# Nanobody design against a colicin D immunity protein domain

The nanobody covered a mostly helical face of a colicin D immunity protein domain-containing protein from the Rhizobium/Agrobacterium group. Nonpolar side chains filled the middle of this surface, and charged ones lined its edges. All structures and binding outcomes described here were computed predictions, not measurements.

Target sequence: MKKIDDLIASVQSIHGRYAAGRMERETVREWVLGLGGYPSPFAEALAIAMDWFRGKHDLDAEDLKTRDLAVLKAIAEAAET

Starting nanobody: DVQLVESGGGLVQPGGSLRLSCAASGRTFSNYHMGWFRQAPGKAREFVVAISRRGTTYDAVSLEGRFTISRDNAKNTVYLQINSLRPEDTAVYYCASAEFNIWLIFLGHRGELYWGQGTLVTVSS

In silico complex, binder last:
Amino acid sequence: MKKIDDLIASVQSIHGRYAAGRMERETVREWVLGLGGYPSPFAEALAIAMDWFRGKHDLDAEDLKTRDLAVLKAIAEAAET
Amino acid sequence: DVQLVESGGGLVQPGGSLRLSCAASGRTFSNYHMGWFRQAPGKAREFVVAISRRGTTYDAVSLEGRFTISRDNAKNTVYLQINSLRPEDTAVYYCASAEFNIWLIFLGHRGELYWGQGTLVTVSS
Repeated sequence: MKKIDDLIASVQSIHGRYAAGRMERETVREWVLGLGGYPSPFAEALAIAMDWFRGKHDLDAEDLKTRDLAVLKAIAEAAET
Repeated sequence: DVQLVESGGGLVQPGGSLRLSCAASGRTFSNYHMGWFRQAPGKAREFVVAISRRGTTYDAVSLEGRFTISRDNAKNTVYLQINSLRPEDTAVYYCASAEFNIWLIFLGHRGELYWGQGTLVTVSS
């Protein structure tokens, strides 16, 4: 299983920095959309996360951040399976 | 189908604490992702917290960590601990569950969730 443990660590780091206001949303979005090369079933979970960040959302800033952070945490949870 | 019944709501003073329970019946509880939502009068139902089947928790940023979800799979029950209660926490609190897919709880796919009937929490002096 190539790089799953590295991905988990990276996602957790990005989640923490974004939560703390130390990373801009566009940087998080670009990082997520650059992921790839993972096998099923993780690839399906990752596709859901990528669709979220690819889309435009008409949400207030706190609601958007809540969902972004949940998506990042859910990537890590799916990778641990 | 799963059936969800919330309990523990009531009248509390600001600054107080309250623990809500959600008892699940029907299908195997341990396969379900669980969450709490709330709906204040005249407002849309909003996400509060969720817990995955494996125990990972998710919470709304605006609630500042005052809301803690936990689960007891042996009792088919999920809990919501609410601390430092404020008048703006007044709402009907709903338990919700999702089979297979935690994303349904926090990305807004409400028609695919199983819902309880709600329990009223009133925060007033």

Numbering runs sequentially along each chain, without an antibody scheme. Every change was made to the nanobody, and each mutant was compared with the template, the best design at that point.

## CDR2 and the helix bearing target E77

The mutant with Y58D, W103I and G108R was predicted to bind far more weakly than the template. Nanobody Y58 had rested against target A70, K73 and A74 and hydrogen-bonded to E77, while W103 covered target A45, I48, A49, V71 and A74. G108 had only grazed target R67. The mutant could not be placed reliably, but lost aromatic surface and like charges near E77 and R67 were plausible causes.

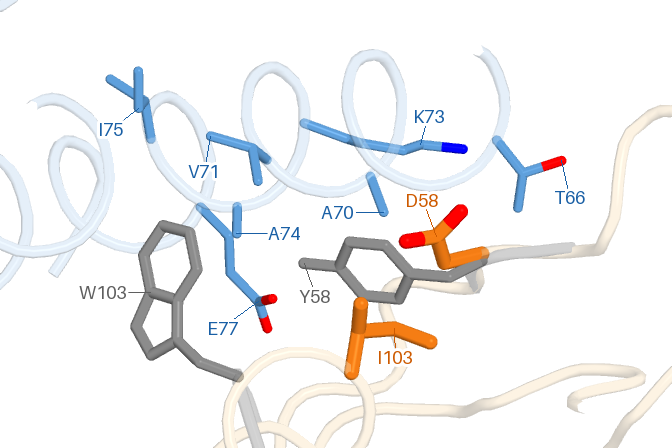
Y58D and W103I are overlaid on the template's pose near target A70, V71, A74 and E77, with old side chains gray, new ones orange and target residues blue. Only one of the repeated predictions is pictured each time, with dashes for its possible hydrogen bonds; only those that persist from model to model count as bonds in the text.

With S52Q, R54K and T56A, the nanobody was expected to bind much worse. Its S52 and T56 had both hydrogen-bonded to target E77, and R54 had touched target T81. No dependable pose emerged. Removing both hydroxyls may have left the E77 carboxylate short of partners.

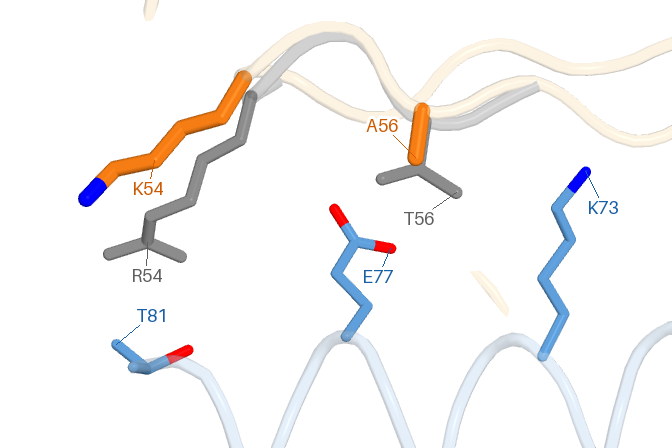
R54K and T56A are overlaid on the template's pose beside target K73, E77 and T81.

The predicted affinity of the T56V and Y58W mutant sank far below the template's, and its placement was uncertain. Valine kept threonine's shape and tryptophan kept an aromatic ring, but each gave up a hydroxyl, again suggesting that target E77 needed well-placed donors. The starting design remained the template.

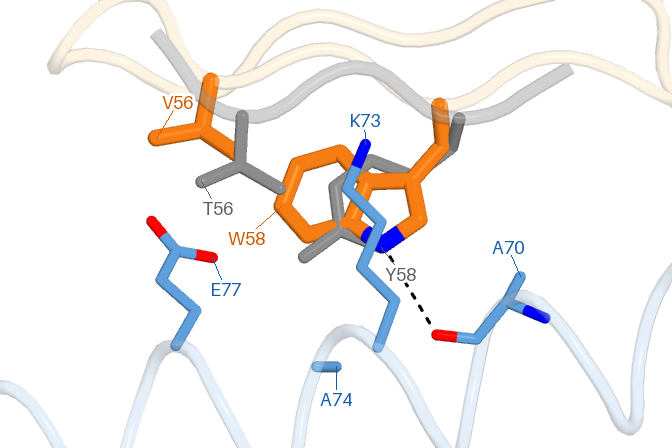
Y58W and T56V are shown with target A70, K73, A74 and E77.

## CDR3 and the nonpolar patch

The combination of W103L, L104Y and F106I had stronger modelled binding and became the template. Leucine 103 kept the tryptophan's contacts except target A49, and Y104 reached target I48, where leucine had made no steady contact. Position 106 traded contact with target A70 and V71 for a backbone hydrogen bond to R67. Elsewhere, nanobody R54 left target T81 and formed a salt bridge with E80, N101 met target A45, and F47 and T56 lost target T66 and K73, respectively. Smaller side chains at 103 and 106 may have let the loop settle differently, though no single change could be credited.

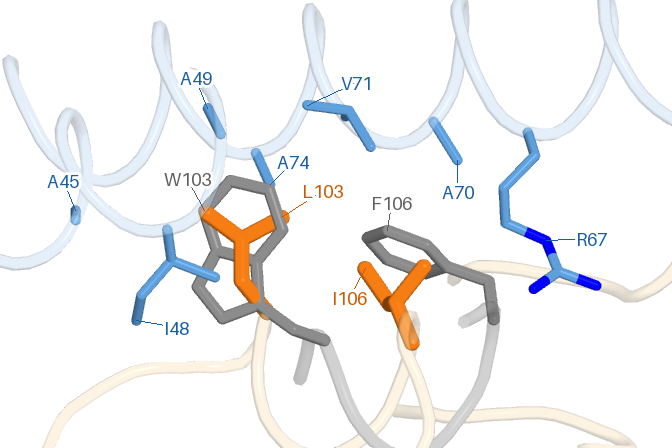
W103L and F106I are shown against target A45, I48, R67, A70, V71 and A74.

Making Y58D, L103I and H109N was predicted to weaken binding severely, and left no credible pose. Nanobody H109 had only brushed target I48, so the likelier causes were an acid near target E77 or a β-branched side chain fitting the patch poorly. As those two substitutions had again come together, they could not be separated.

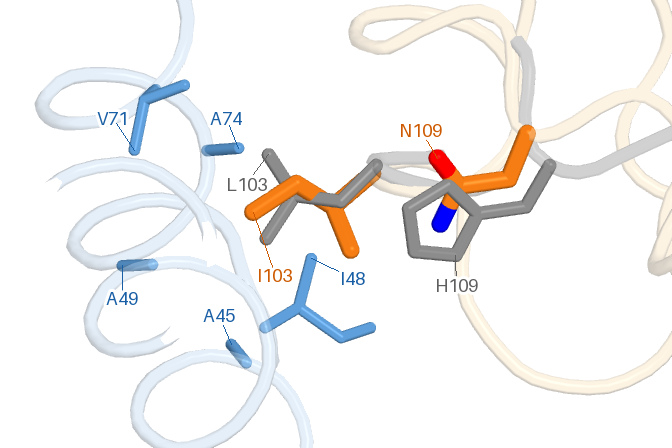
L103I and H109N are shown in a view of target A45, I48, A49, V71 and A74.

For T56S with L103M, computed affinity fell well below the template's. Serine 56 lost the hydrogen bond to target E77 and only skimmed it and K73. Methionine 103 held target A45, I48 and A74 and gained A49, but lost V71. Either loss could have mattered, although such modest shifts hardly explained so large a drop.

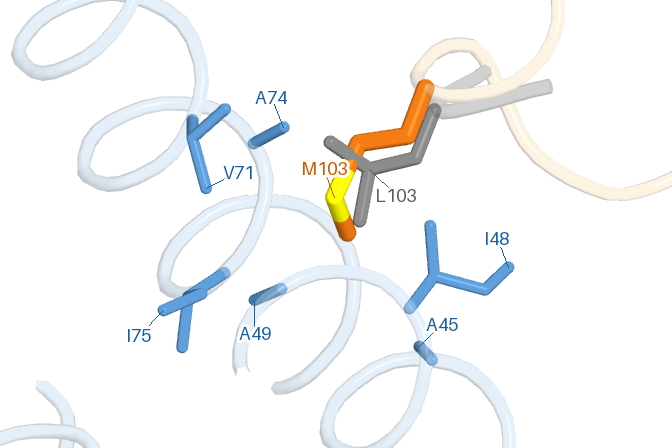
L103M is shown among target A45, I48, A49, V71 and A74.

The mutant carrying R54H and L107W was judged a far weaker binder in the prediction and had no trustworthy pose. Histidine, shorter and mostly neutral, was unlikely to keep the salt bridge to target E80. Tryptophan may also have crowded the space that nanobody L107 had occupied beside target W52, R67 and V71.

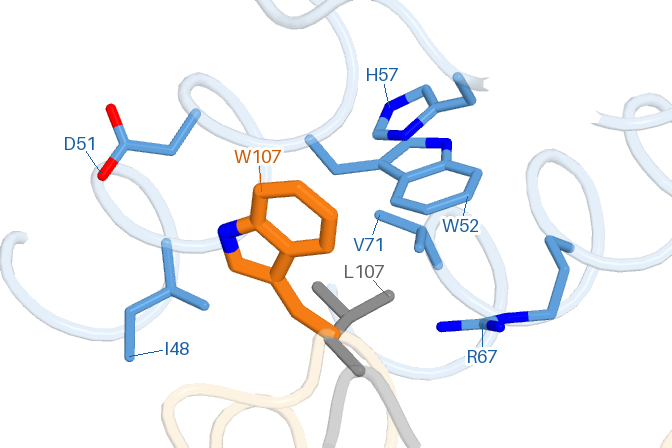
L107W is shown near target I48, W52, R67 and V71.

With T56S and L107R, the nanobody was expected to bind better, and both changes were carried forward. Serine 56 again lost the bond to target E77, while arginine 107 left the leucine's site and lay against target I48. Nanobody V61 gained contact with target D63, and I102 with target A74. Arginine's long stem could plausibly cover I48 while its charge stayed solvated. Since T56S was tolerated here, L103M became the likelier cause of the earlier drop.

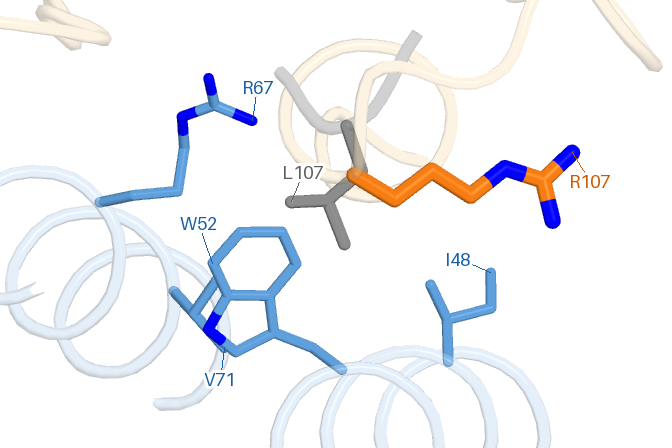
L107R is shown with target I48, W52, R67 and V71.

The predicted affinity of the Y58N and L103Y mutant dropped steeply, and its position on the target was unresolved. Asparagine could donate a hydrogen bond but lacked tyrosine's reach and flat surface. In this template, nanobody L103 touched target A45, I48, A49, V71 and A74, a nonpolar setting that may have suited a hydroxyl poorly.

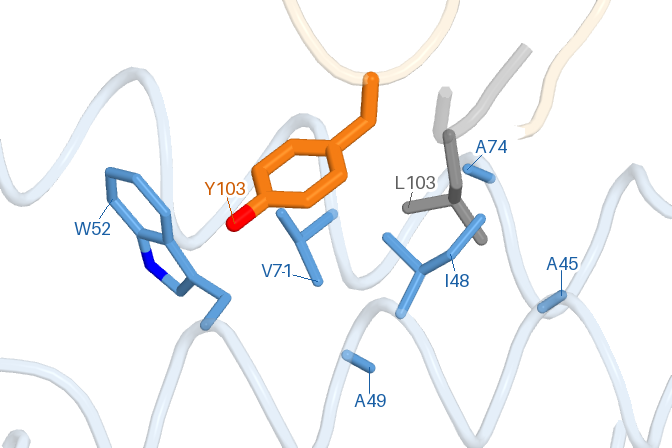
L103Y is shown amid target A45, I48, A49, W52, V71 and A74.

Modelled binding was also far weaker for S52D with L103F, which yielded no reliable pose. Aspartate replaced a hydrogen-bond donor to target E77 with a charge likely to repel it. Phenylalanine may have fitted poorly, but tryptophan had once occupied that position, so size alone was a doubtful explanation.

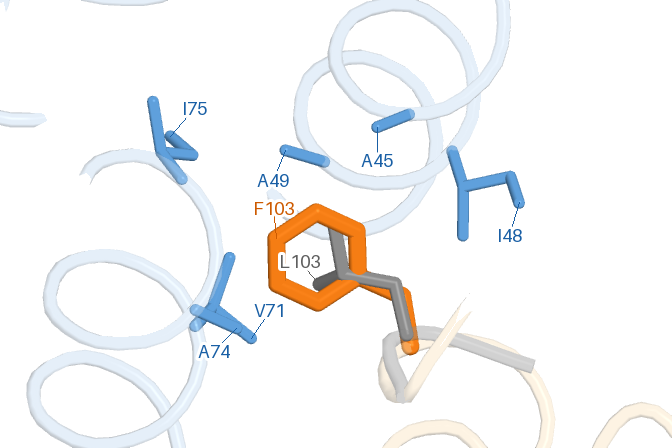
L103F is overlaid on the template's pose among target A45, I48, A49, V71 and A74.

Introducing L103I, I106F and R107E was predicted to make binding much worse, with no convincing placement. The changes reshaped the side chain in the middle of the patch, restored a ring where nanobody I106 had met target R67 and A70, and reversed the charge beside target I48. Any of these could have unseated CDR3.

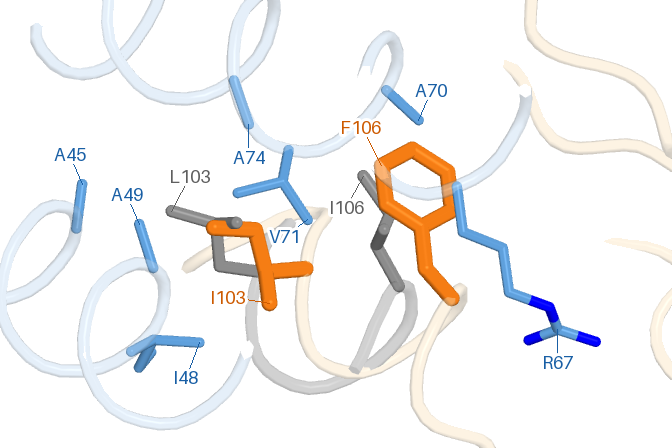
L103I and I106F are shown with target A45, I48, R67, A70, V71 and A74.

## The margins of the contact surface

Computed affinity for the D59E and I102F mutant lay far below the template's. Nanobody D59 had made only glancing contact with target T66 and A70, while I102 had leaned on target A74. A ring at 102 may have been too bulky, but no firm pose was available to support this.

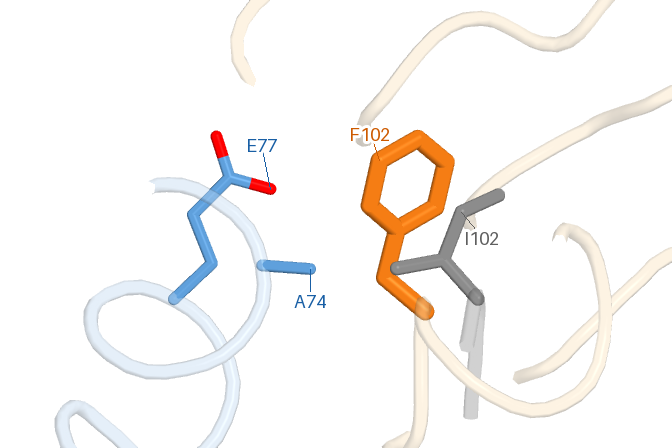
I102F is shown beside target A74 and E77.

The R54N and Y58E mutant was predicted to be a much weaker binder and could not be positioned with confidence. It removed the charge paired with target E80 and put a carboxylate where tyrosine had bonded to target E77. Both changes probably made CDR2 a poorer match for this acidic edge.

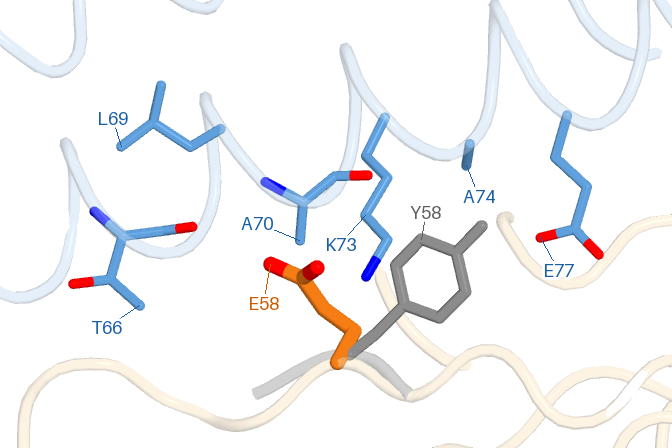
Y58E is overlaid on the template's pose near target A70, K73, A74 and E77.

With R54S and D59A, the nanobody was expected to bind far worse, and its pose was again uncertain. Serine could not make the salt bridge to target E80. Because nanobody D59 scarcely met the target, losing the arginine seemed the likelier cause, although D59 might have supported the nanobody's own structure.

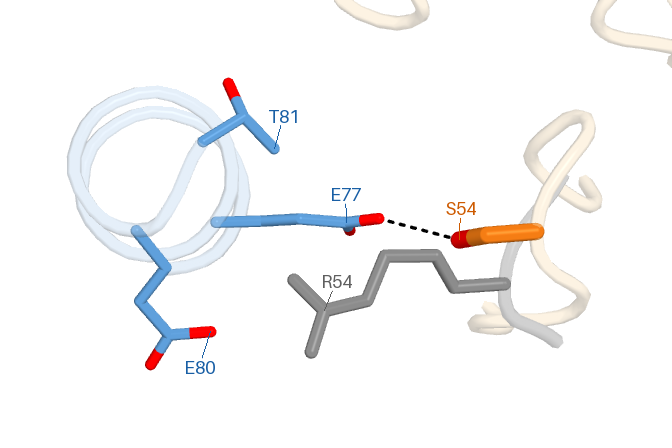
R54S is shown with target E77, E80 and T81.

The predicted affinity of the I102V and Y104L mutant rose above the template's, and both changes were kept. Valine 102 drew back to light contact with target A74 and E77. Leucine, the original residue at 104, kept the tyrosine's contact with target I48, and nanobody R54 regained target T81. Trimming the loop may have eased the fit, but the contacts did not clearly explain the gain.

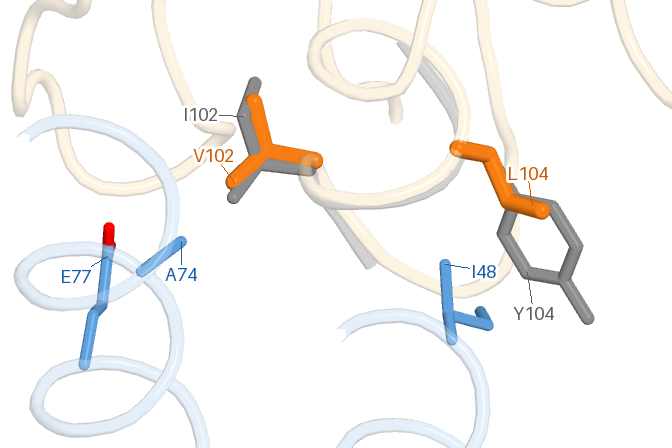
Y104L and I102V are shown with target I48, A74 and E77.

Modelled binding with Y58P and I106V was far weaker than the template's, and no dependable pose was found. Proline removed the ring and hydroxyl that had engaged target A70, K73, A74 and E77, and may have distorted the backbone. Valine could in principle have kept the backbone bond to target R67, though with less surface for R67 and A70.

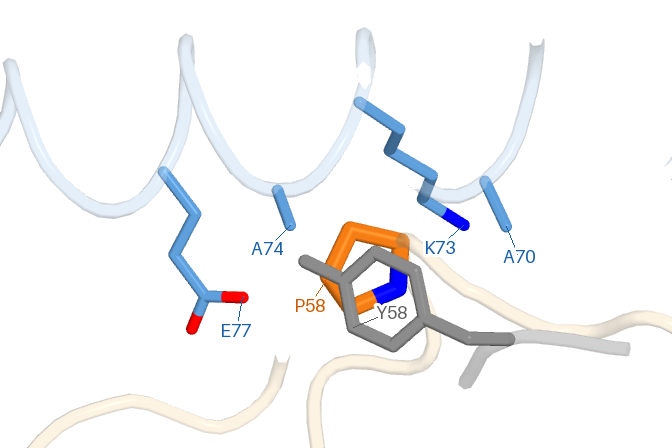
Y58P is overlaid on the template's pose beside target A70, K73, A74 and E77.

## The interface as a whole

The best design was the I102V and Y104L mutant, which differed from the start by T56S, I102V, W103L, F106I and L107R. It was predicted to bind far better than the starting nanobody, with a confidently modelled interface.

Final nanobody: DVQLVESGGGLVQPGGSLRLSCAASGRTFSNYHMGWFRQAPGKAREFVVAISRRGSTYDAVSLEGRFTISRDNAKNTVYLQINSLRPEDTAVYYCASAEFNVLLIIRGHRGELYWGQGTLVTVSS

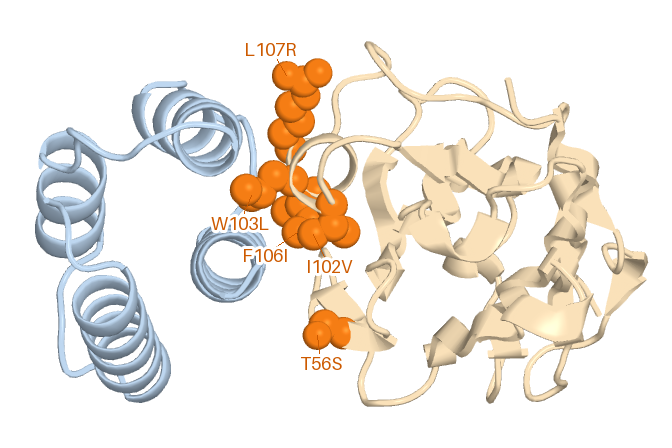
The final complex is shown with the target pale blue, the nanobody pale orange and side chains that differ from the start as orange spheres.

The predictions favored nonpolar cover for target A45, I48, A49, V71 and A74, centred on leucine at nanobody position 103 and flanked by F100 and L104. They also favored isoleucine at 106, with its backbone bonded to target R67, a compact side chain at 102, and arginine at 107, although that arginine had no steady contact in the final model. Framework residues F47 and V61 met target R67 and D63.

At the acidic edge, the predictions favored donors and a positive charge: nanobody S52 and Y58 for target E77, and R54 for E80. The Y58 ring also covered target A70, K73 and A74, and the T57 backbone bonded to K73. Every mutant that replaced S52, R54 or Y58 fared far worse, as did every one that replaced L103. Because changes always came in groups, these preferences remain inferences, but the predictions argued against acids near target E77, extra bulk at nanobody 102 or 106, and even conservative substitutes for L103.